# Fitting a nanobody to a CDC48 N-terminal subdomain

How can a binder grip a surface where acids and bases crowd around small hydrophobic patches? Burying those patches is useful only if the neighbouring charges also find partners. A nanobody faces this problem on a CDC48 N-terminal subdomain-containing protein from flowering plants (Mesangiospermae).

Target sequence: MANQAESFDSKGTKHDFNTVILERKKAPNRLIVDEAINGDNSVVTLHPETMEKLQLFRGDTILIKGKKRKDTIYIALADDTCDEAKIRMNKVVRSNLRVRLGDVVSVH

Starting nanobody: QVQLVESGGGLVQPGGRLRLSCAASGFTFSNFIMQWYRQSPGTERELVAAISTSGGDTDYGDSVKGRFTISRDNAKTTVYLEMNSLKPEDTATYYCSARDPYDQYWGRGTQVTVSS

Structure prediction before any mutation:
């Protein structure tokens, strides 16, 4: 099926898969924080496709930029149960980065 | 189309309780992190509570931790905010928000007023 972009609107309008694909191409390193798969405070988890797009290998050390100029280094692991546009991190990691569930972080 | 409709707000005395509901439609609810924000006139919106897609984890603003509880029912596509021990400083418009990877959707808000 061809990708048909639909305008993305932040005021309660619908969005579709075509909008998702367009947004990912612009900022593949912008990821939404969701709950951790495990309790390891040194680890974050990404989808394997996201790892590939960011040219990361499992076990790589990555820099994550959070809020209030907080940035910290974490070990990146892959899991295909993680949404491609999400990054999983536990509450300790979220606190260190000054972020909450649903916030956007940058991976470098 | 995405719709978020808040309800359950009202006028309540200090020490009282309210339960807010947010009915969601137009998207796959179980894929979205759900949040409650609030805003008083002249201030920026602040995060009150957030709940993970599965409902297995939550985050709270410092001023409400221990008094408010966020929950979700994915079968009913509804997110809740149980507010206990309400204080005058909790007076605000409360907004339900749905977070997808690329945007943030908002309800129209429901007013909560805590006054004697």
């Amino acid at each position: 099926m061809a990708n048909q972009a639909e305008s993305f609107d932040s005021k309660g309008t619908k969005h579709d898969f075509n909008t998702v694909i367009l947004e990912r191409k612009k900022a593949p390193n912008r990821l939404i924080v969701d709950e951790a798969i495990n309790g390891d405070n040194s680890v974050v988890t990404l989808h394997p496709e996201t790892m590939e797009k960011l040219q990361l290998f499992r076990g790589d050390t990555i820099l994550i930029k959070g809020k209030k100029r907080k940035d910290t280094i974490y070990i990146a692991l892959a899991d295909d149960t993680c949404d491609e546009a999400k990054i999983r991190m536990n509450k300790v990691v979220r606190s260190n980065l000054r972020v909450r569930l649903g916030d956007v972080v940058s991976v470098h | 189309q995405v719709q978020l409709v808040e309800s359950g707000g009202g006028l309540v005395q200090p020490g009282g309780r309210l339960r807010l509901s947010c009915a969601a439609s137009g998207f796959t609810f179980s894929n979205f992190i759900m949040q409650w924000y609030r805003q008083s006139p002249g201030t920026e919106r602040e995060l009150v509570a957030a709940i993970s897609t599965s409902g297995g984890d939550t985050d709270y603003g410092d001023s409400v931790k221990g008094r408010f509880t966020i929950s979700r029912d994915n079968a009913k596509t509804t997110v809740y905010l149980e507010m206990n021990s309400l204080k005058p400083e909790d007076t605000a418009t409360y907004y339900c928000s749905a977070r997808d990877p690329y945007d943030q959707y908002w309800g129209r808000g429901t007013q909560v007023t805590v006054s004697s």

All structures and effects on binding here are computed predictions, not measurements. Numbering is sequential along each chain, with no antibody scheme, and every change is in the nanobody.

At the start, the binder's CDR2 loop meets the target's Asp34, Glu35, Lys91 and Arg94. The binder's Ile33 and Ala50 lie against the target's Leu101, and CDR3 reaches the target's Ile32.

## 1. Changes in CDR2 and CDR3

Problem: What happens with serine in place of Thr53, arginine in place of Ser54, threonine in place of Asp100 and leucine in place of Pro101?

Solution: The mutant ranks better and becomes the current lead. Proline touched only the target's Ala85, whereas leucine also reaches Arg30, Leu31 and Val104, plausibly burying more hydrophobic surface. Ser53 keeps a hydrogen bond to the target's Asp34 and adds one to Lys86. Arg54 gives up a bond to the target's Glu35 and nears the like-charged Arg88, while position 100 stays peripheral. No change can be credited alone.

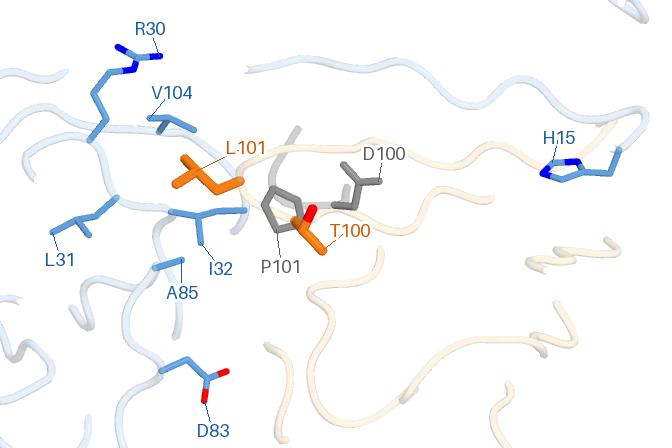
Leu101 and Thr100 near the target's Arg30, Leu31, Ile32, Ala85 and Val104, with old side chains gray, new ones orange and target residues blue. The close-ups each come from a single predicted structure, whose polar contacts are dashed; only those that persist from model to model count as bonds in the text.

## 2. Positions 33 and 56

Problem: How does the design fare with asparagine in place of Ile33 in CDR1 and arginine in place of Gly56 in CDR2?

Solution: It ranks about the same, so the lead stays. Asn33 trades contact with the target's Ile32, Asp34 and Leu101 for a hydrogen bond to the Val33 backbone. Arg56 only grazes the target's Glu35, and the binder's Ser53 loses its bonds. Gains and losses may cancel.

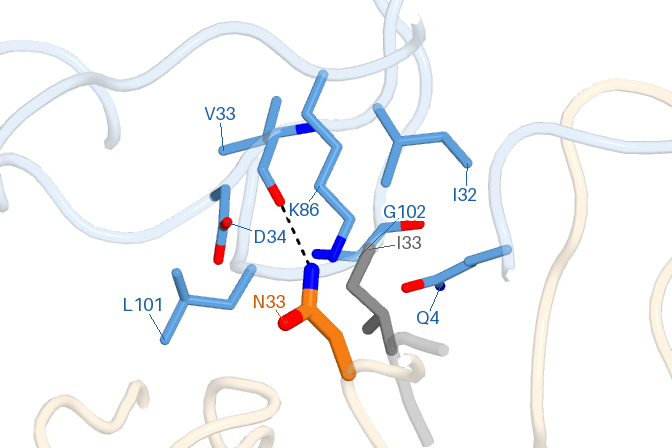
Asparagine in place of Ile33, near the target's Ile32, Val33 and Gly102.

## 3. Positions 54 and 56

Problem: What follows from lysine in place of Arg54 and arginine in place of Gly56?

Solution: The ranking is essentially unchanged, and neither is kept. Lys54 avoids the target's Arg88 but hardly reaches Glu35. Arg56 rests against that glutamate and retains glycine's backbone bond to it. Neither base forms a salt bridge.

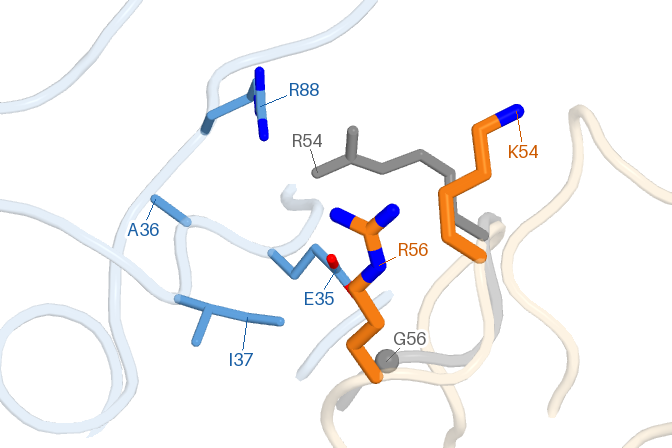
Lys54 and Arg56 beside the target's Glu35 and Arg88.

## 4. Positions 57 and 59

Problem: What comes of glutamate in place of Asp57 and arginine in place of Asp59, both in CDR2?

Solution: This mutant ranks far worse, with no reliable placement on the target. In the current lead, both aspartates form salt bridges with the target's Arg94, and Asp57 also pairs with Lys91. Reversing one charge and lengthening the other side chain probably disrupts this cluster.

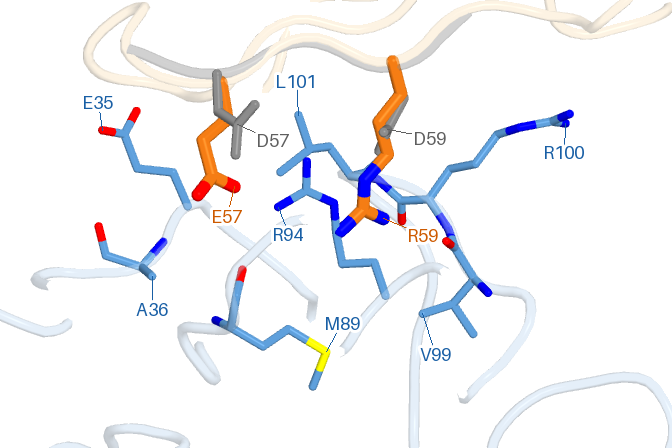
Glu57 and Arg59 laid onto the lead's pose, near the target's Glu35, Arg94 and Arg100.

## 5. Positions 104 and 105

Problem: How does CDR3 respond to tyrosine in place of Gln104 and histidine in place of Tyr105?

Solution: The mutant ranks level with the current lead and is set aside. Contacts with the target's Thr19, Val20 and Leu22 give way to His105 resting on Phe8 and Gly12, with Tyr104 brushing Phe8. This end of the loop appears adaptable.

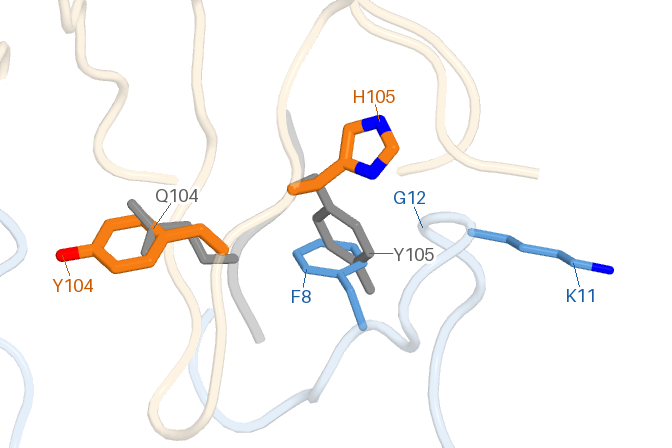
Tyr104 and His105 near the target's Phe8 and Gly12, with the old binder laid onto the new pose.

## 6. Positions 50, 51 and 104

Problem: What about tryptophan in place of Ala50, tyrosine in place of Ile51 and aspartate in place of Gln104?

Solution: The ranking is far worse. Trp50 adds contact with the target's Arg100 and a bond to the Leu101 backbone, but the binder shifts and its framework Leu47 leaves Arg100. Tyr51 remains marginal, and Asp104 loses the target's Val20 and Leu22. The bulky rings may prevent close seating.

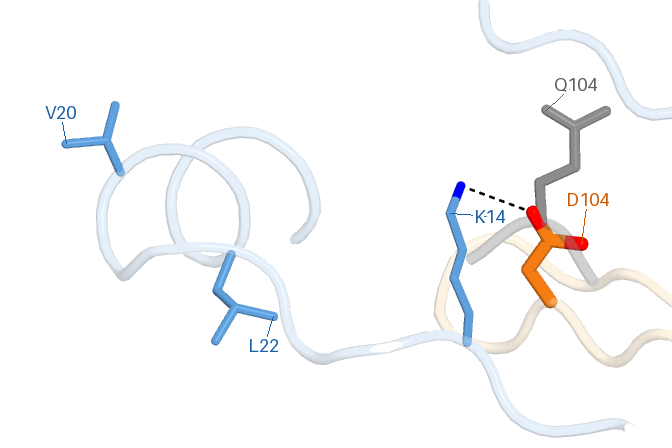
Aspartate in place of Gln104, with the target's Val20 and Leu22.

## 7. Positions 54 and 101

Problem: What is the effect of histidine in place of Arg54 and isoleucine in place of Leu101?

Solution: The pair ranks worse. His54 escapes the target's Arg88 without finding a lasting partner. Ile101 exchanges the target's Ala85 for Ile32. Its earlier branching may fit less well, though the contacts do not clearly explain the decline.

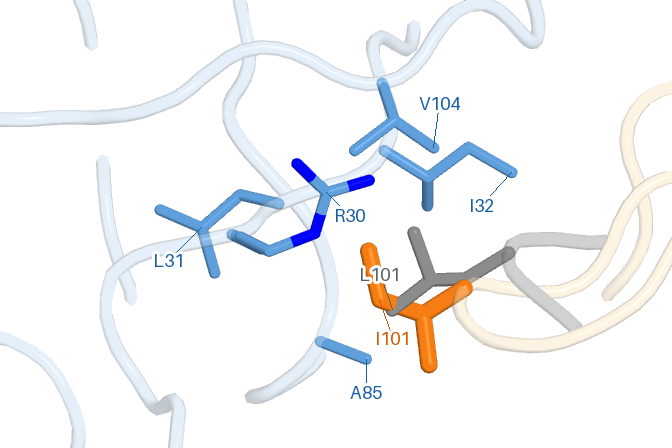
Isoleucine in place of Leu101, among the target's Leu31, Ile32, Ala85 and Val104.

## 8. Positions 102 and 104

Problem: What results from isoleucine in place of Tyr102 and glutamate in place of Gln104, both in CDR3?

Solution: This mutant ranks better, and both changes carry forward. Tyr102 met the target's Leu22 and Glu23, whereas Ile102 leans on Lys26. Glu104 loses glutamine's contacts and has no stable partner here. The binder repositions, but the contacts leave the gain unexplained.

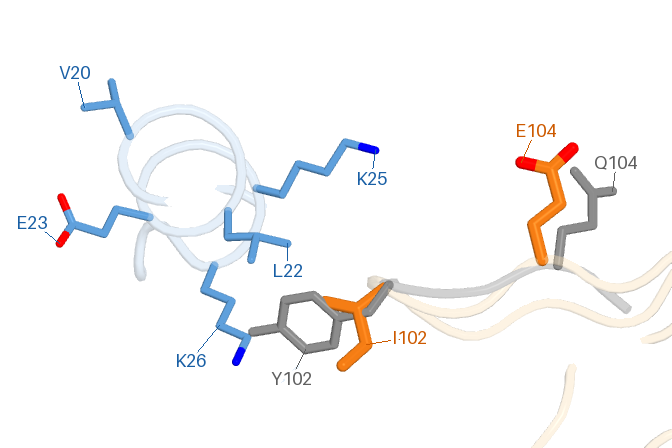
Ile102 and Glu104 near the target's Leu22, Glu23 and Lys26.

## 9. Positions 54, 59, 99 and 101

Problem: What happens with leucine in place of Arg54, glutamine in place of Asp59, glycine in place of Arg99 and valine in place of Leu101?

Solution: It ranks far worse, and no trustworthy complex emerges. Gln59 cannot form a salt bridge with the target's Arg94. Losing the arginines removes their bonds to the target's Thr81 and Gly102 backbones, and valine offers less hydrophobic reach. Any of these could contribute.

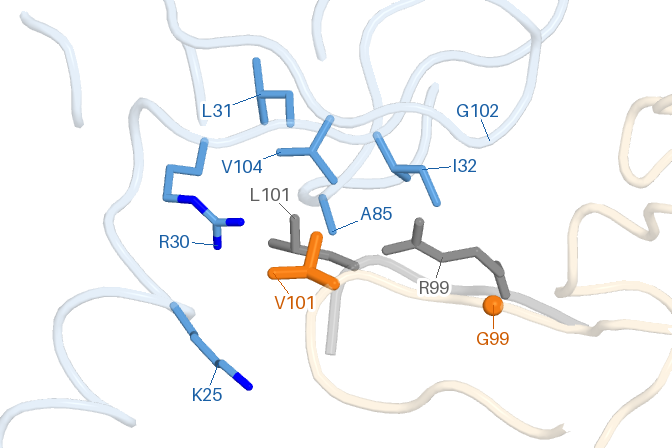
Val101 and Gly99 laid onto the lead's pose, near the target's Leu31, Gly102 and Val104.

## 10. Changes in CDR1 and CDR2

Problem: Where do methionine in place of Asn31, glutamine in place of Ile33, histidine in place of Arg54 and arginine in place of Gly55 leave the design?

Solution: They leave it ranking far worse, its position uncertain. In the current lead, Asn31's backbone bonds to the target's Lys86, and Ile33 covers the target's Ile32 and Leu101. Polar asparagine was tolerated at 33, so polarity alone is an unlikely explanation. Added bulk at 31 or 55 may matter.

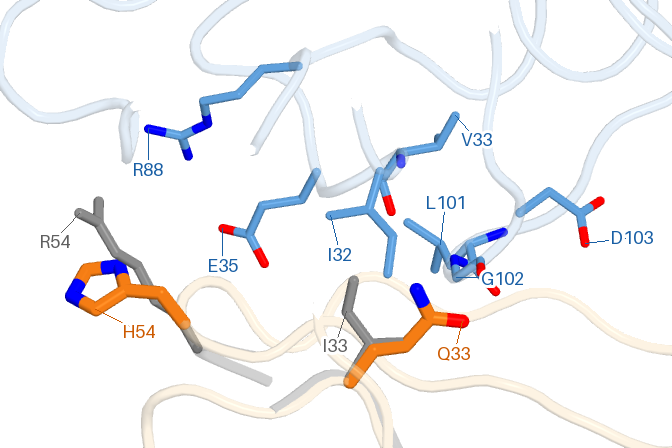
Gln33 and His54 laid onto the lead's pose, near the target's Ile32, Arg88 and Leu101.

## 11. Positions 52, 54 and 55

Problem: How does CDR2 fare with alanine in place of Ser52, tyrosine in place of Arg54 and alanine in place of Gly55?

Solution: The mutant ranks better and takes over as the current lead. Tyr54 lies against the target's Asp34, Glu35, Lys86 and Arg88 and hydrogen-bonds to Asp83. A neutral ring with a hydroxyl plausibly suits these mixed charges better than arginine does. Ala52 loses serine's bond to the target's Glu35, while Ala55 gains one through its backbone. The improvement belongs to the set.

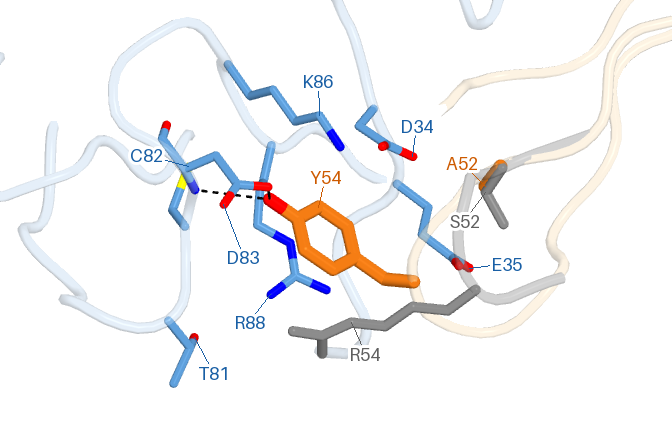
Tyr54 and Ala52 near the target's Glu35, Asp83 and Arg88, with the old binder laid onto the new pose.

## 12. Positions 53 and 103

Problem: What follows from alanine in place of Ser53 and histidine in place of Asp103?

Solution: These rank far worse. Without the hydroxyl, position 53 loses its side-chain bonds to the target's Asp34 and Lys86, and the binder's Asn31 and Tyr54 also shed contacts. Position 103 only skims the target before and after, making the missing hydroxyl the likelier cause.

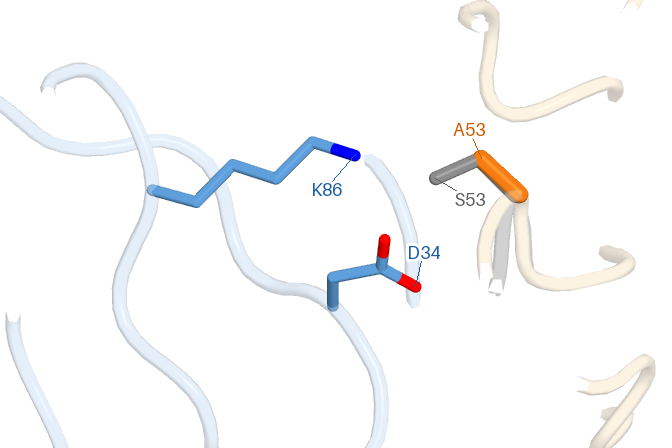
Alanine in place of Ser53, beside the target's Asp34 and Lys86.

## 13. Positions 54, 55, 100 and 103

Problem: What about lysine in place of Tyr54, leucine in place of Ala55, methionine in place of Thr100 and asparagine in place of Asp103?

Solution: The combination ranks worse. Lys54 keeps only a backbone bond to the target's Glu35, and the binder's Ser53 lets go of the target's Asp34. Leu55 reaches the target's Ile37, apparently without compensating. Positions 100 and 103 remain peripheral.

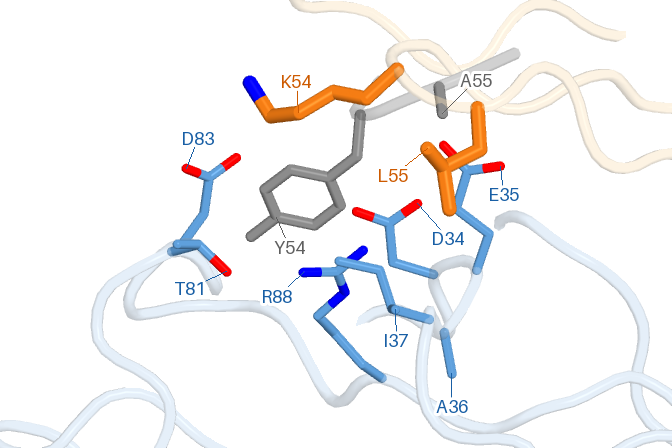
Lys54 and Leu55 near the target's Glu35, Ile37 and Asp83.

## 14. Positions 33, 50, 57 and 59

Problem: What comes of valine in place of Ile33, valine in place of Ala50, glutamate in place of Asp57 and tyrosine in place of Asp59?

Solution: The mutant ranks far worse and cannot be docked convincingly. Tyr59 removes a charge that paired with the target's Arg94, Glu57 alters the other's reach, and both valines reshape the surface covering the target's Leu101. Their effects cannot be separated.

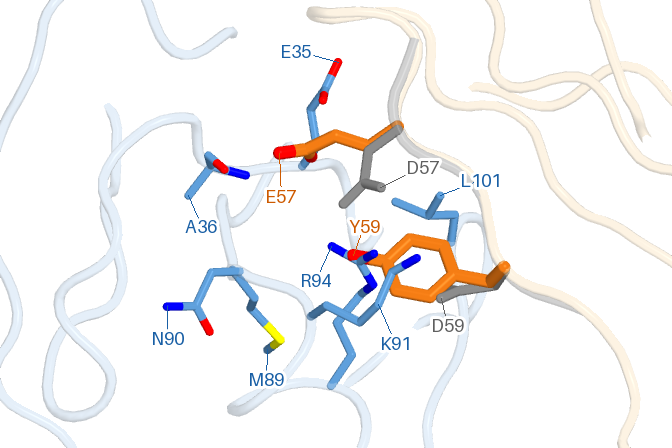
Tyr59 and Glu57 laid onto the lead's pose, near the target's Lys91, Arg94 and Leu101.

## 15. Positions 51, 55 and 99

Problem: What is the effect of methionine in place of Ile51, isoleucine in place of Ala55 and glutamate in place of Arg99?

Solution: It ranks far worse, with no dependable binding mode. Ile51 had little contact, Ala55's backbone bonded to the target's Glu35, and Arg99 lay along the target's Ile32. Branching at 55 could strain the turn, or an acid may suit that hydrophobic neighbour poorly.

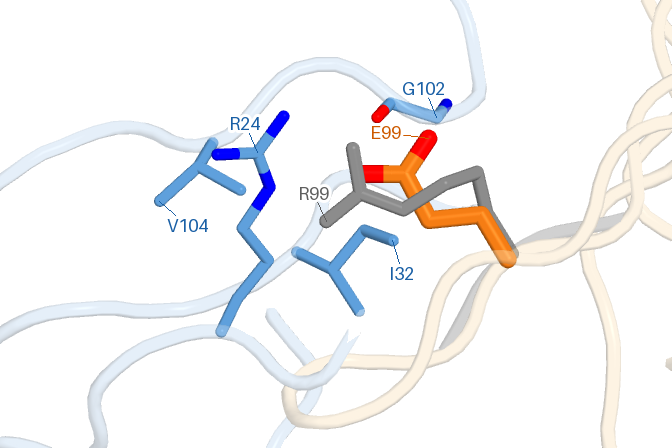
Glu99 laid onto the lead's pose, near the target's Ile32 and Gly102.

## 16. Positions 33 and 57

Problem: How does the design respond to leucine in place of Ile33 and serine in place of Asp57?

Solution: It ranks far worse, and its placement is unresolved. Serine cannot replace Asp57's salt bridges to the target's Lys91 and Arg94, a likely cost. Leucine stays hydrophobic but may fit differently between the target's Ile32 and Leu101.

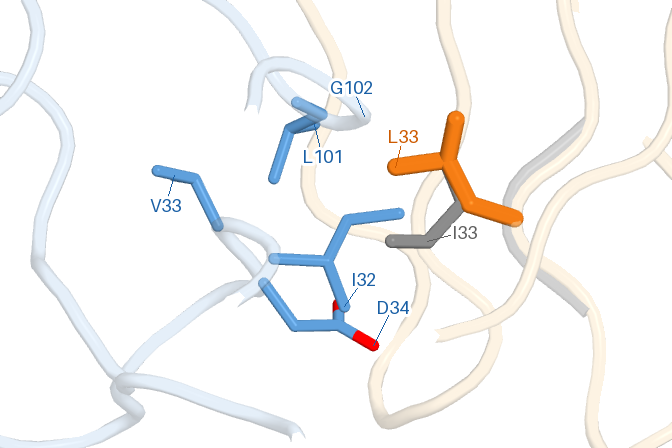
Leu33 laid onto the lead's pose, near the target's Ile32, Asp34 and Leu101.

## 17. Positions 54 and 99

Problem: What results from isoleucine in place of Tyr54 and histidine in place of Arg99?

Solution: This pair ranks worse. Ile54 still touches the target's Asp34 and Arg88 but loses Glu35, Lys86 and the bonds to Asp83. His99 scarcely reaches the target's Ile32. Both losses may count.

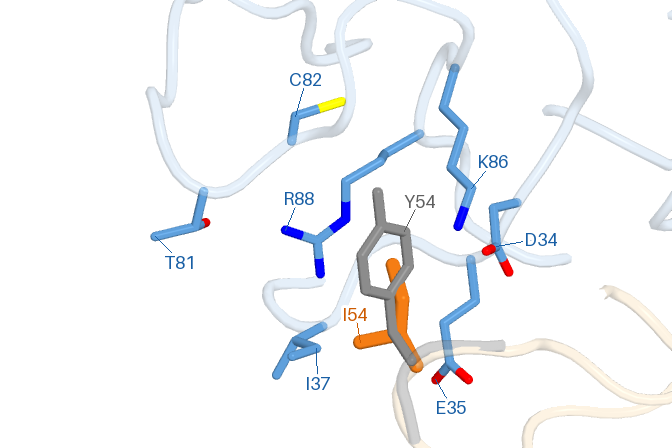
Isoleucine in place of Tyr54, near the target's Asp34, Lys86 and Arg88.

## 18. Positions 33, 50 and 102

Problem: What happens with arginine in place of Ile33, valine in place of Ala50 and tyrosine in place of Ile102?

Solution: The mutant ranks far worse, yielding no credible complex. Arginine and valine may crowd the target's Leu101, which Ile33 and Ala50 covered. Tyrosine replaces a residue resting on the target's Lys26, but earlier leads accommodated it, so it is less suspect.

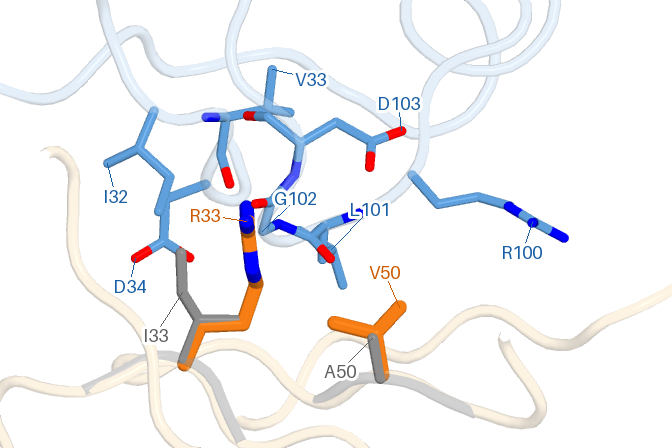
Arg33 and Val50 laid onto the lead's pose, near the target's Ile32 and Leu101.

## The best design

Mutant 11 ranks best overall and far better than the start, with a confidently predicted interface.

Final sequence: QVQLVESGGGLVQPGGRLRLSCAASGFTFSNFIMQWYRQSPGTERELVAAIASYAGDTDYGDSVKGRFTISRDNAKTTVYLEMNSLKPEDTATYYCSARTLIDEYWGRGTQVTVSS

It carries Ala52, Ser53, Tyr54, Ala55, Thr100, Ile102, Glu104 and Leu101 as changes. In this complex, Glu104 forms a salt bridge with the target's Arg24, and the binder's Ile102, Glu104 and Trp106 pair backbones with the target's Arg24, Leu22 and Val20.

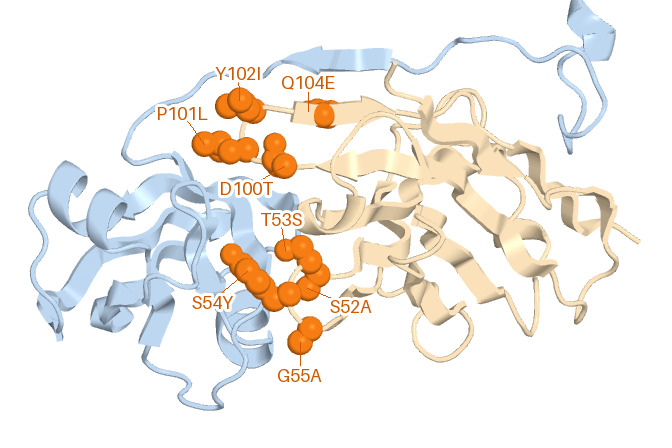
The final complex, target pale blue and binder pale orange, with side chains that differ from the start as orange spheres.

## What this target wants

The predictions favor aspartates at binder positions 57 and 59, facing the target's Lys91 and Arg94. They favor a small hydroxyl at 53 for the target's Asp34 and Lys86, and tyrosine at 54 to span the mixed charges and reach Asp83. For hydrophobic contact, they favor isoleucine at 33 and alanine at 50 over the target's Leu101, arginine's long chain at 99 along Ile32, and the binder's Leu101 against the target's Leu31, Ala85 and Val104.

They disfavor altering the aspartate pair, removing the hydroxyl at 53, shortening 99 or enlarging 50, and show no gain from arginine at 56. Because changes always come in groups, each single-position preference remains an inference.